# A minibinder against Lewinella sigma-70

A tyrosine stands out at this site, set among hydrophobic side chains with an aspartate nearby and arginines farther along the surface. It belongs to the target, RNA polymerase subunit sigma-70 from an unclassified Lewinella, whose sequence here may cover only one domain. Binding was never measured; all structures and outcomes are computed predictions.

Target: MTDKFRDDIQLAKACSTNDRTAQRALYERHRNALYRMALRYARDDAEAEDFVHDGLIHAFAKIGQYRGKGPLGGWLRRVVVNVILQELRKRPEITELDRSVEPGVEPEGFDEDAGAIPPATLHRYIKELPLGYRTVFSLYYLEDLTHEAIAKQLGISSGSSKSQLSKAKRKLRRTISTHHPHLQRQKK

Starting binder: MEDKEWLKRKKRYLKKIEKMIKDVKKMYEESKDEGLKDELLEFLEELEGVYKKIKKAKSKKRVQKLEIIVFDLGFEYRLLKNKLKGE

The 87-residue binder met the target through its second and third helices. Edits always refer to binder residues, and each mutant was built on and compared with the current lead, initially the starting design.

## Asp38→Asn/Phe71→Thr

Asp38→Asn/Phe71→Thr appeared to boost predicted binding. On the second helix, Asn38 rested against target Arg29 as Asp had. On the third, Phe71 had covered target Ala114, Gly115 and Leu122, whereas Thr kept Leu122 and reached Pro119. A compact side chain may fit there more easily, though neither edit was tested alone. Both were carried forward.

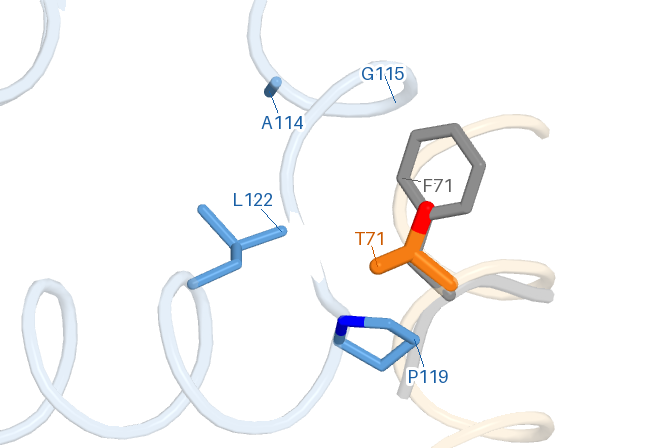
Phe71→Thr, with the old side chain gray, the new one orange, and target Ala114, Gly115, Pro119 and Leu122 blue. These views use one predicted model apiece and draw its polar contacts as dashes; only those that persist from model to model count as bonds in the text.

## Glu67→Phe/Ile68→Lys

With Glu67→Phe/Ile68→Lys, the binder was a far weaker predicted hit than the current lead. It could no longer be placed reliably on the target. Glu67 had only grazed the surface, but Ile68 had nestled against target Phe137 and Tyr141. Burying a charge among those rings is the likelier cause.

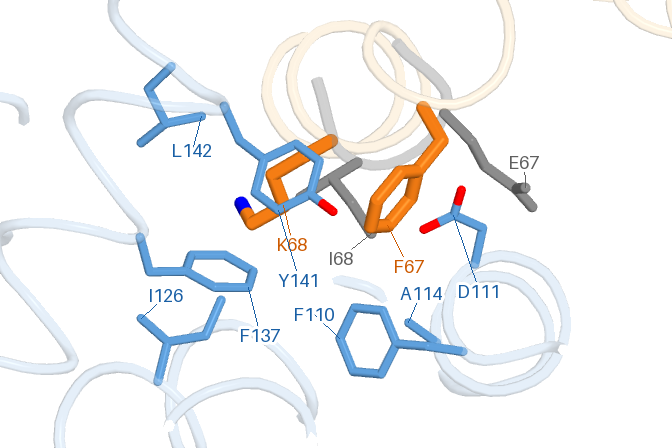
Glu67→Phe/Ile68→Lys near target Asp111, Phe137 and Tyr141.

## Glu67→Gly/Phe75→Tyr

The modelled grip of the Glu67→Gly/Phe75→Tyr mutant tightened. Gly67 made no lasting contact and removed an acid from beside target Asp111 and Glu112, perhaps easing repulsion. Tyr75 lay on target Pro119, Ala120 and His123 just as Phe had. Although binder Glu48 lost a salt bridge to target Lys4, this mutant became the current lead.

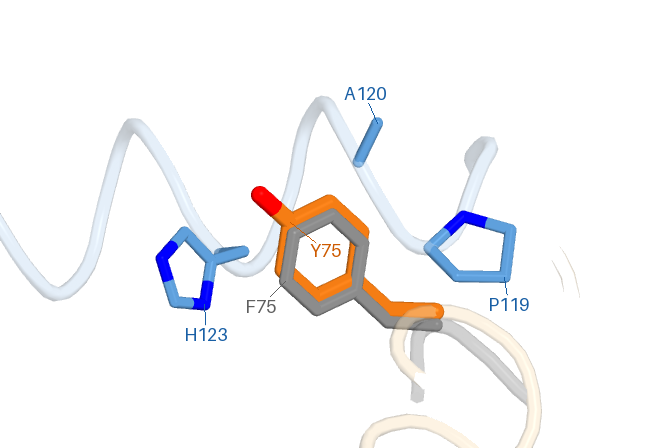
Phe75→Tyr beside target Pro119, Ala120 and His123.

## Asp72→Ile/Tyr75→Thr

The predicted effect of Asp72→Ile/Tyr75→Thr was strongly unfavorable. Ile72 added packing against target Phe137 and Tyr141 but gave up the salt bridge to Arg40. Thr75 kept target Pro119 and traded Ala120 and His123 for Leu122. The extra hydrophobic contact may have been poor compensation for leaving an arginine unpaired.

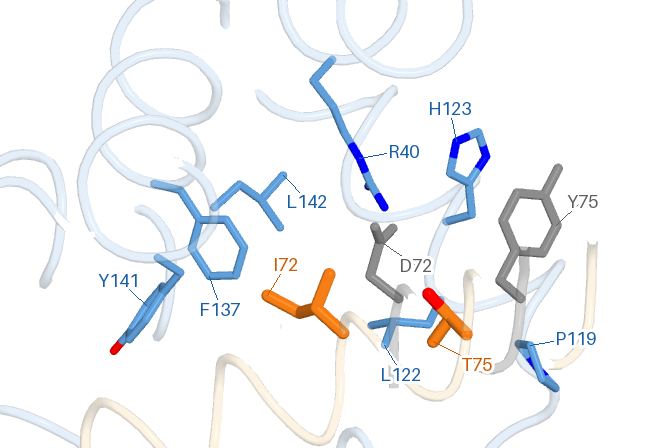
Asp72→Ile/Tyr75→Thr among target Arg40, Pro119, His123, Tyr141 and Leu142.

## Glu42→Thr/Tyr75→Asn

For Glu42→Thr/Tyr75→Asn, computed binding was about level with the current lead. On the second helix, Thr42 kept target Ala33 but lost the hydrogen bond and packing with His30. Asn75 touched the same target residues as Tyr. Neither that bond nor an aromatic ring at 75 seemed essential. The lead was unchanged.

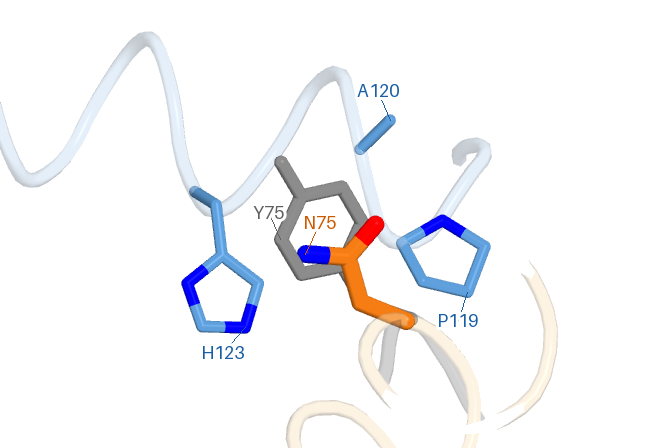
Tyr75→Asn beside target Pro119, Ala120 and His123.

## Glu39→Met/Lys53→Glu

The Glu39→Met/Lys53→Glu mutant looked like a long step backward in predicted binding. Both positions lie on the second helix. Met39 still touched target Asn32 but lost the hydrogen bond to it and the salt bridge to Arg36. Glu53 replaced a salt bridge to target Asp144 with facing negative charges. Either change could have been costly.

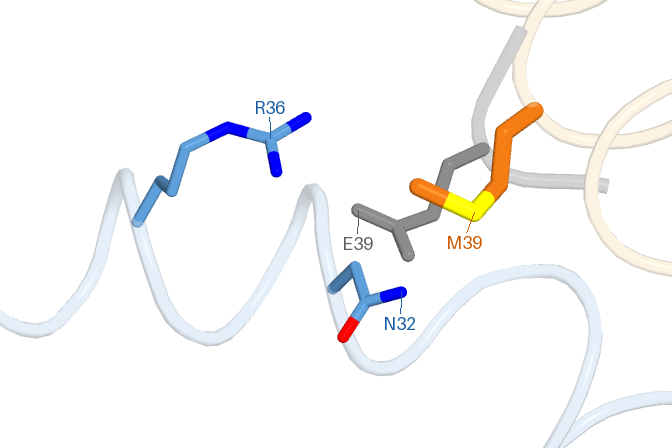
Glu39→Met near target Asn32 and Arg36.

## Glu42→Gln/Lys53→His/Gln64→Lys

Glu42→Gln/Lys53→His/Gln64→Lys appeared to compromise predicted binding severely. Gln42 let go of target His30, and His53 only brushed Asp144, its former salt-bridge partner. Lys64, on the third helix, stayed against target Asp111 and gained a salt bridge to Glu112. Since losing His30 had been tolerated before, suspicion fell mainly on position 53.

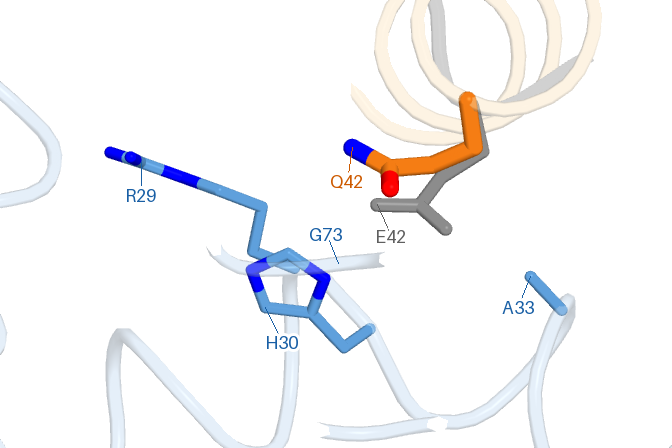
Glu42→Gln near target Arg29, His30, Ala33 and Gly73.

## Glu39→Leu/Glu76→Met

The binder carrying Glu39→Leu/Glu76→Met was predicted to be a much weaker hit. Both glutamates had paired with target Arg36, from neighboring helices. Leu39 also lost the hydrogen bond to target Asn32, and Met76 merely leaned on Arg36. These nonpolar side chains probably left a polar patch poorly satisfied.

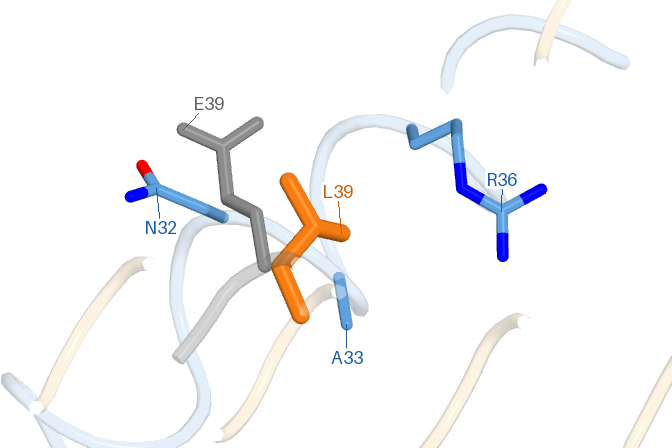
Glu39→Leu near target Asn32, Ala33 and Arg36.

## Leu66→Ile/Asp72→Asn

With Leu66→Ile/Asp72→Asn, the modelled grip loosened. Ile66 lost only a glancing touch on target Asp144. Asn72 kept its packing on target Leu142 but lost the salt bridge to Arg40. Because Asn nearly matches Asp in shape, the charge seemed to be what mattered.

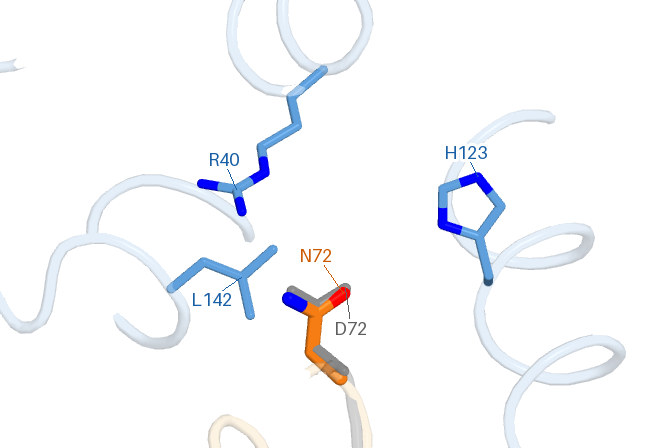
Asp72→Asn near target Arg40, His123 and Leu142.

## Lys65→Asn/Leu66→Ser/Glu76→Gln

The computed verdict on Lys65→Asn/Leu66→Ser/Glu76→Gln was unfavorable. On the third helix, Lys65 had lain along target Tyr140 and Tyr141, pairing with Asp144 and hydrogen-bonding to the Leu145 backbone. The shorter Asn kept the tyrosines, with a hydrogen bond to Tyr140, but reached no farther. Ser66 had no stable contact, and Gln76 lost the salt bridge to target Arg36. The missing charge pairs plausibly explained the decline.

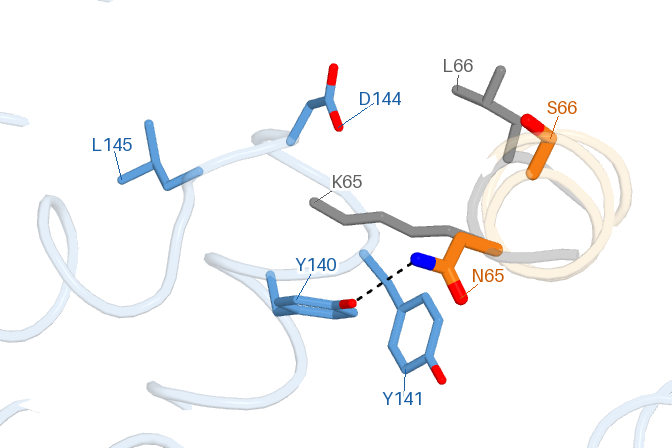
Lys65→Asn/Leu66→Ser near target Tyr140, Tyr141, Asp144 and Leu145.

## Glu39→Asp/Glu45→Asn/Gly74→Ala

Glu39→Asp/Glu45→Asn/Gly74→Ala gave a predicted gain over the current lead. Asp39 kept the hydrogen bond to target Asn32 while losing Arg36, so that salt bridge seemed dispensable. Asn45 stayed on target Pro71 and ended a like-charge encounter with Asp8, and binder Glu48 took over its pairing with target Lys4. Ala74, which favors a helix more than Gly does, settled onto target Pro119. The credit could not be divided, and all three edits were carried forward.

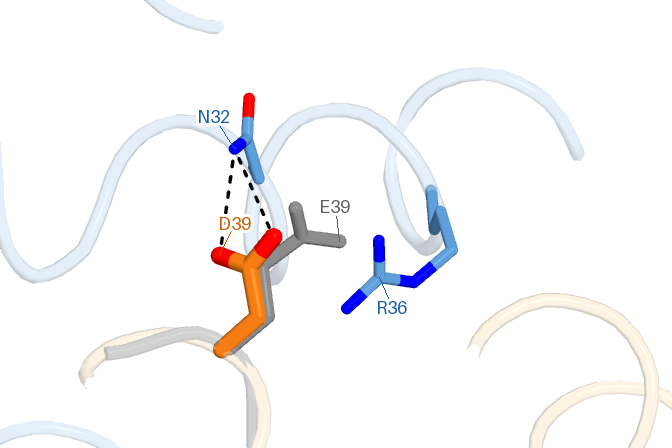
Glu39→Asp near target Asn32 and Arg36.

## Asn45→Phe/Glu46→Met/Lys65→Asn

In the model, Asn45→Phe/Glu46→Met/Lys65→Asn looked like a major setback. Phe45 added target Gly70 to its Pro71 contact, but Met46 lost the salt bridge to Arg77, and Asn65 again fell short of Asp144 and Leu145. The binder shifted, pulling its Asp39 off target Asn32. Losing charged anchors on both helices may have let it slide.

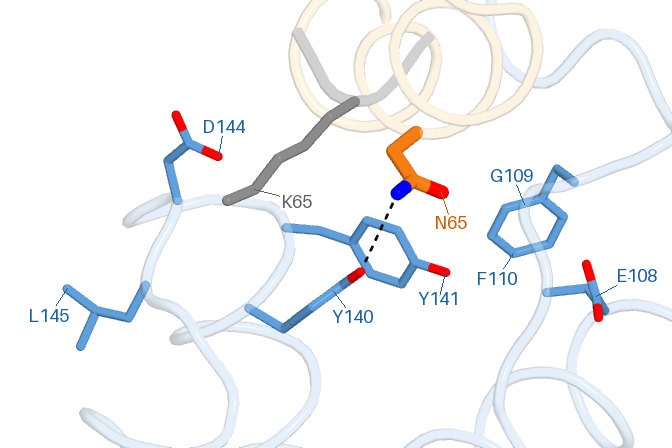
Lys65→Asn near target Tyr140, Tyr141, Asp144 and Leu145.

## Asp39→Ser/Lys65→Tyr

Asp39→Ser/Lys65→Tyr appeared to weaken predicted binding sharply. Ser39 lost target Asn32 and only skimmed Glu28. Tyr65 left target Asp144 and Leu145, lying against Phe137 and Tyr141 and hydrogen-bonding to Asp111. The binder moved, and its Glu46 parted from target Arg77. A ring apparently could not replace the reach and charge of lysine, though Ser39 may have shared the blame.

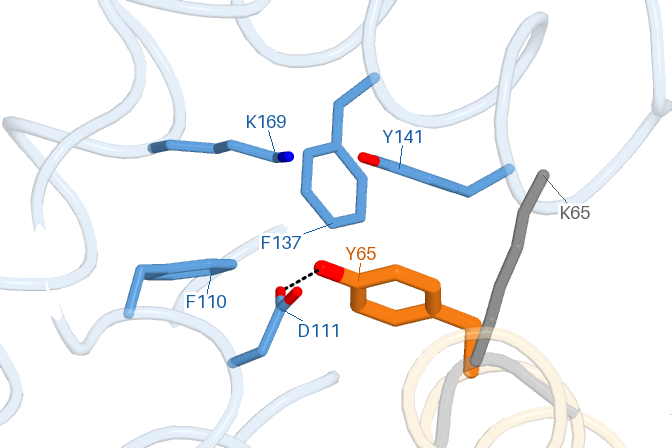
Lys65→Tyr near target Asp111, Phe137 and Tyr141, with the old binder laid onto the new pose.

## Lys61→Val/Arg62→Tyr/Asp72→Phe

The Lys61→Val/Arg62→Tyr/Asp72→Phe binder was a far weaker hit by prediction. Along the third helix, Val61 lost a faint contact with target Tyr140, and Tyr62 reduced a salt bridge with Asp144 to a hydrogen bond and packing. Phe72 spread over target His123, Ile126 and Leu142 but abandoned Arg40. Again, added packing did not seem to make up for lost charge.

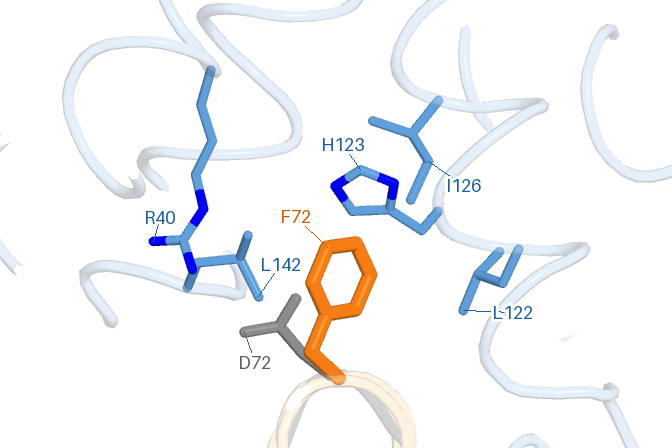
Asp72→Phe among target Arg40, His123, Ile126 and Leu142.

## Asn45→Glu/Ile69→Val/Tyr75→Phe

The predicted grip of Asn45→Glu/Ile69→Val/Tyr75→Phe loosened. Glu45 took target Lys4 back as binder Glu48 released it. The shorter Val69 scarcely reached target Tyr141, where Ile had packed, and Phe75 kept the contacts of Tyr. This mutant partly reversed two earlier gains, but the contacts did not single out a cause.

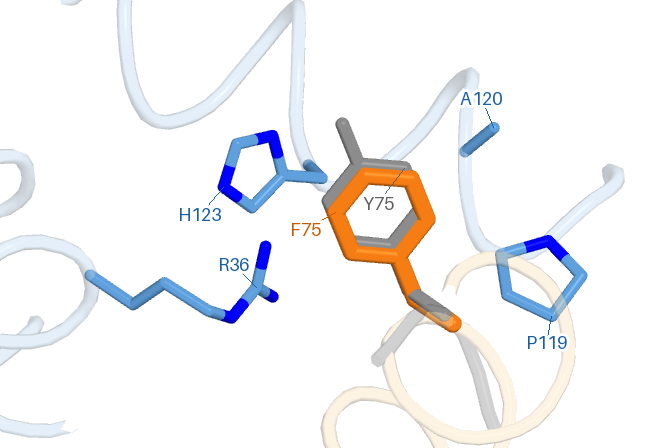
Tyr75→Phe near target Arg36, Pro119, Ala120 and His123.

## Glu46→Ile/Gln64→Val/Glu76→Ile

The modelled effect of Glu46→Ile/Gln64→Val/Glu76→Ile was markedly unfavorable. Ile46 lost target Arg77, and Ile76 left Arg36 for Ala33. Val64 touched target Asp111 and Ala114 but lacked the hydrogen bond from Gln to Asp111. The binder changed position, probably because these side chains could not hold the polar partners.

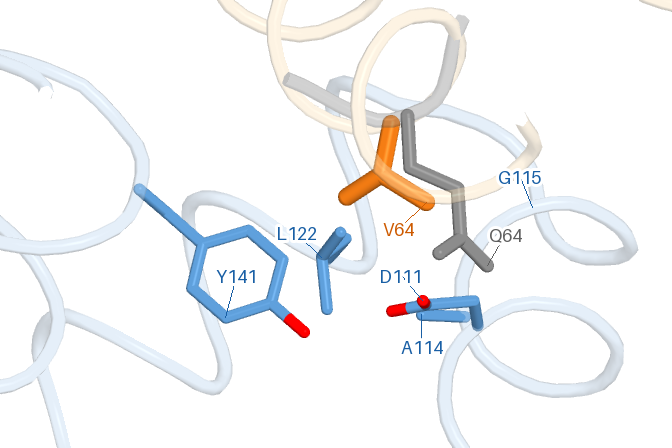
Gln64→Val near target Asp111, Ala114 and Tyr141, with the old binder laid onto the new pose.

## Gly49→Asp/Ile69→Leu

For Gly49→Asp/Ile69→Leu, predicted binding was on a par with the current lead. Position 49 made no persistent contact before or after. Leu69 moved from target Tyr141 to Leu142, apparently an even hydrophobic exchange. Neither edit was kept.

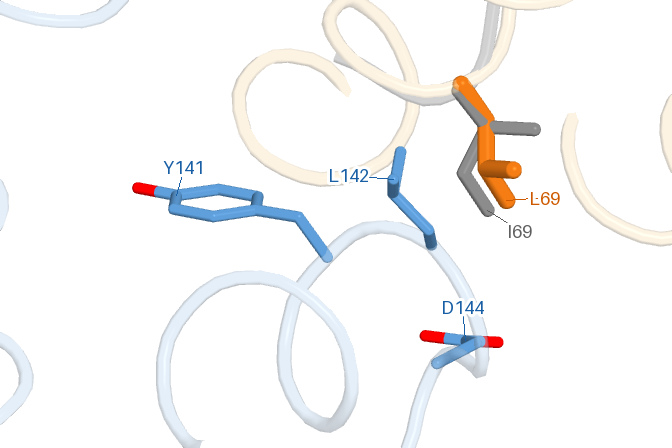
Ile69→Leu near target Tyr141, Leu142 and Asp144.

## The final design

The best design overall carried Asp38→Asn/Glu39→Asp/Glu45→Asn/Glu67→Gly/Phe71→Thr/Gly74→Ala/Phe75→Tyr. It was predicted to bind far better than the start, with a confidently modelled interface.

Final binder: MEDKEWLKRKKRYLKKIEKMIKDVKKMYEESKDEGLKNDLLEFLNELEGVYKKIKKAKSKKRVQKLGIIVTDLAYEYRLLKNKLKGE

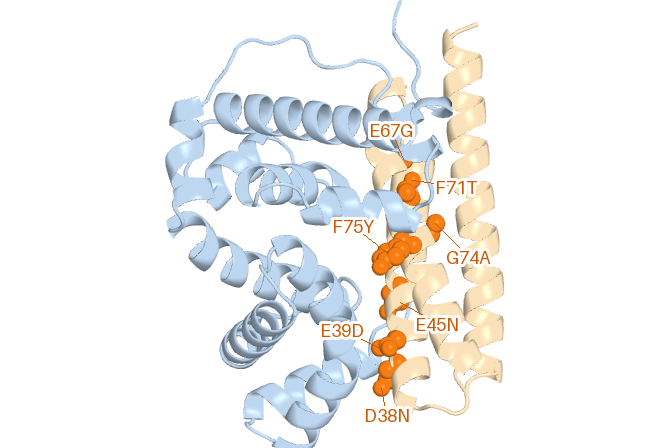
The final complex, with the target pale blue, the binder pale orange and side chains that differ from the start as orange spheres.

## What this target wants

The predictions favored a compact hydrophobic center flanked by matched charges, although edits came in groups and each assignment remains an inference. Binder Ile68 covered target Phe110, Phe137 and Tyr141, with Ile or Leu beside it at 69. Small residues at 71 and 74 suited target Pro119, while 75 accepted Tyr or Asn.

Target Asp144 called for binder Lys53, Arg62 and the long Lys65. Target Arg40, Arg77 and Arg36 called for binder Asp72, Glu46 and Glu76, respectively. Position 39 did best with an acid able to hydrogen-bond to target Asn32.

The predictions argued against placing a charge at 68, keeping acids at 45 and 67 near the target's own, and trading the flanking salt bridges for hydrophobic bulk.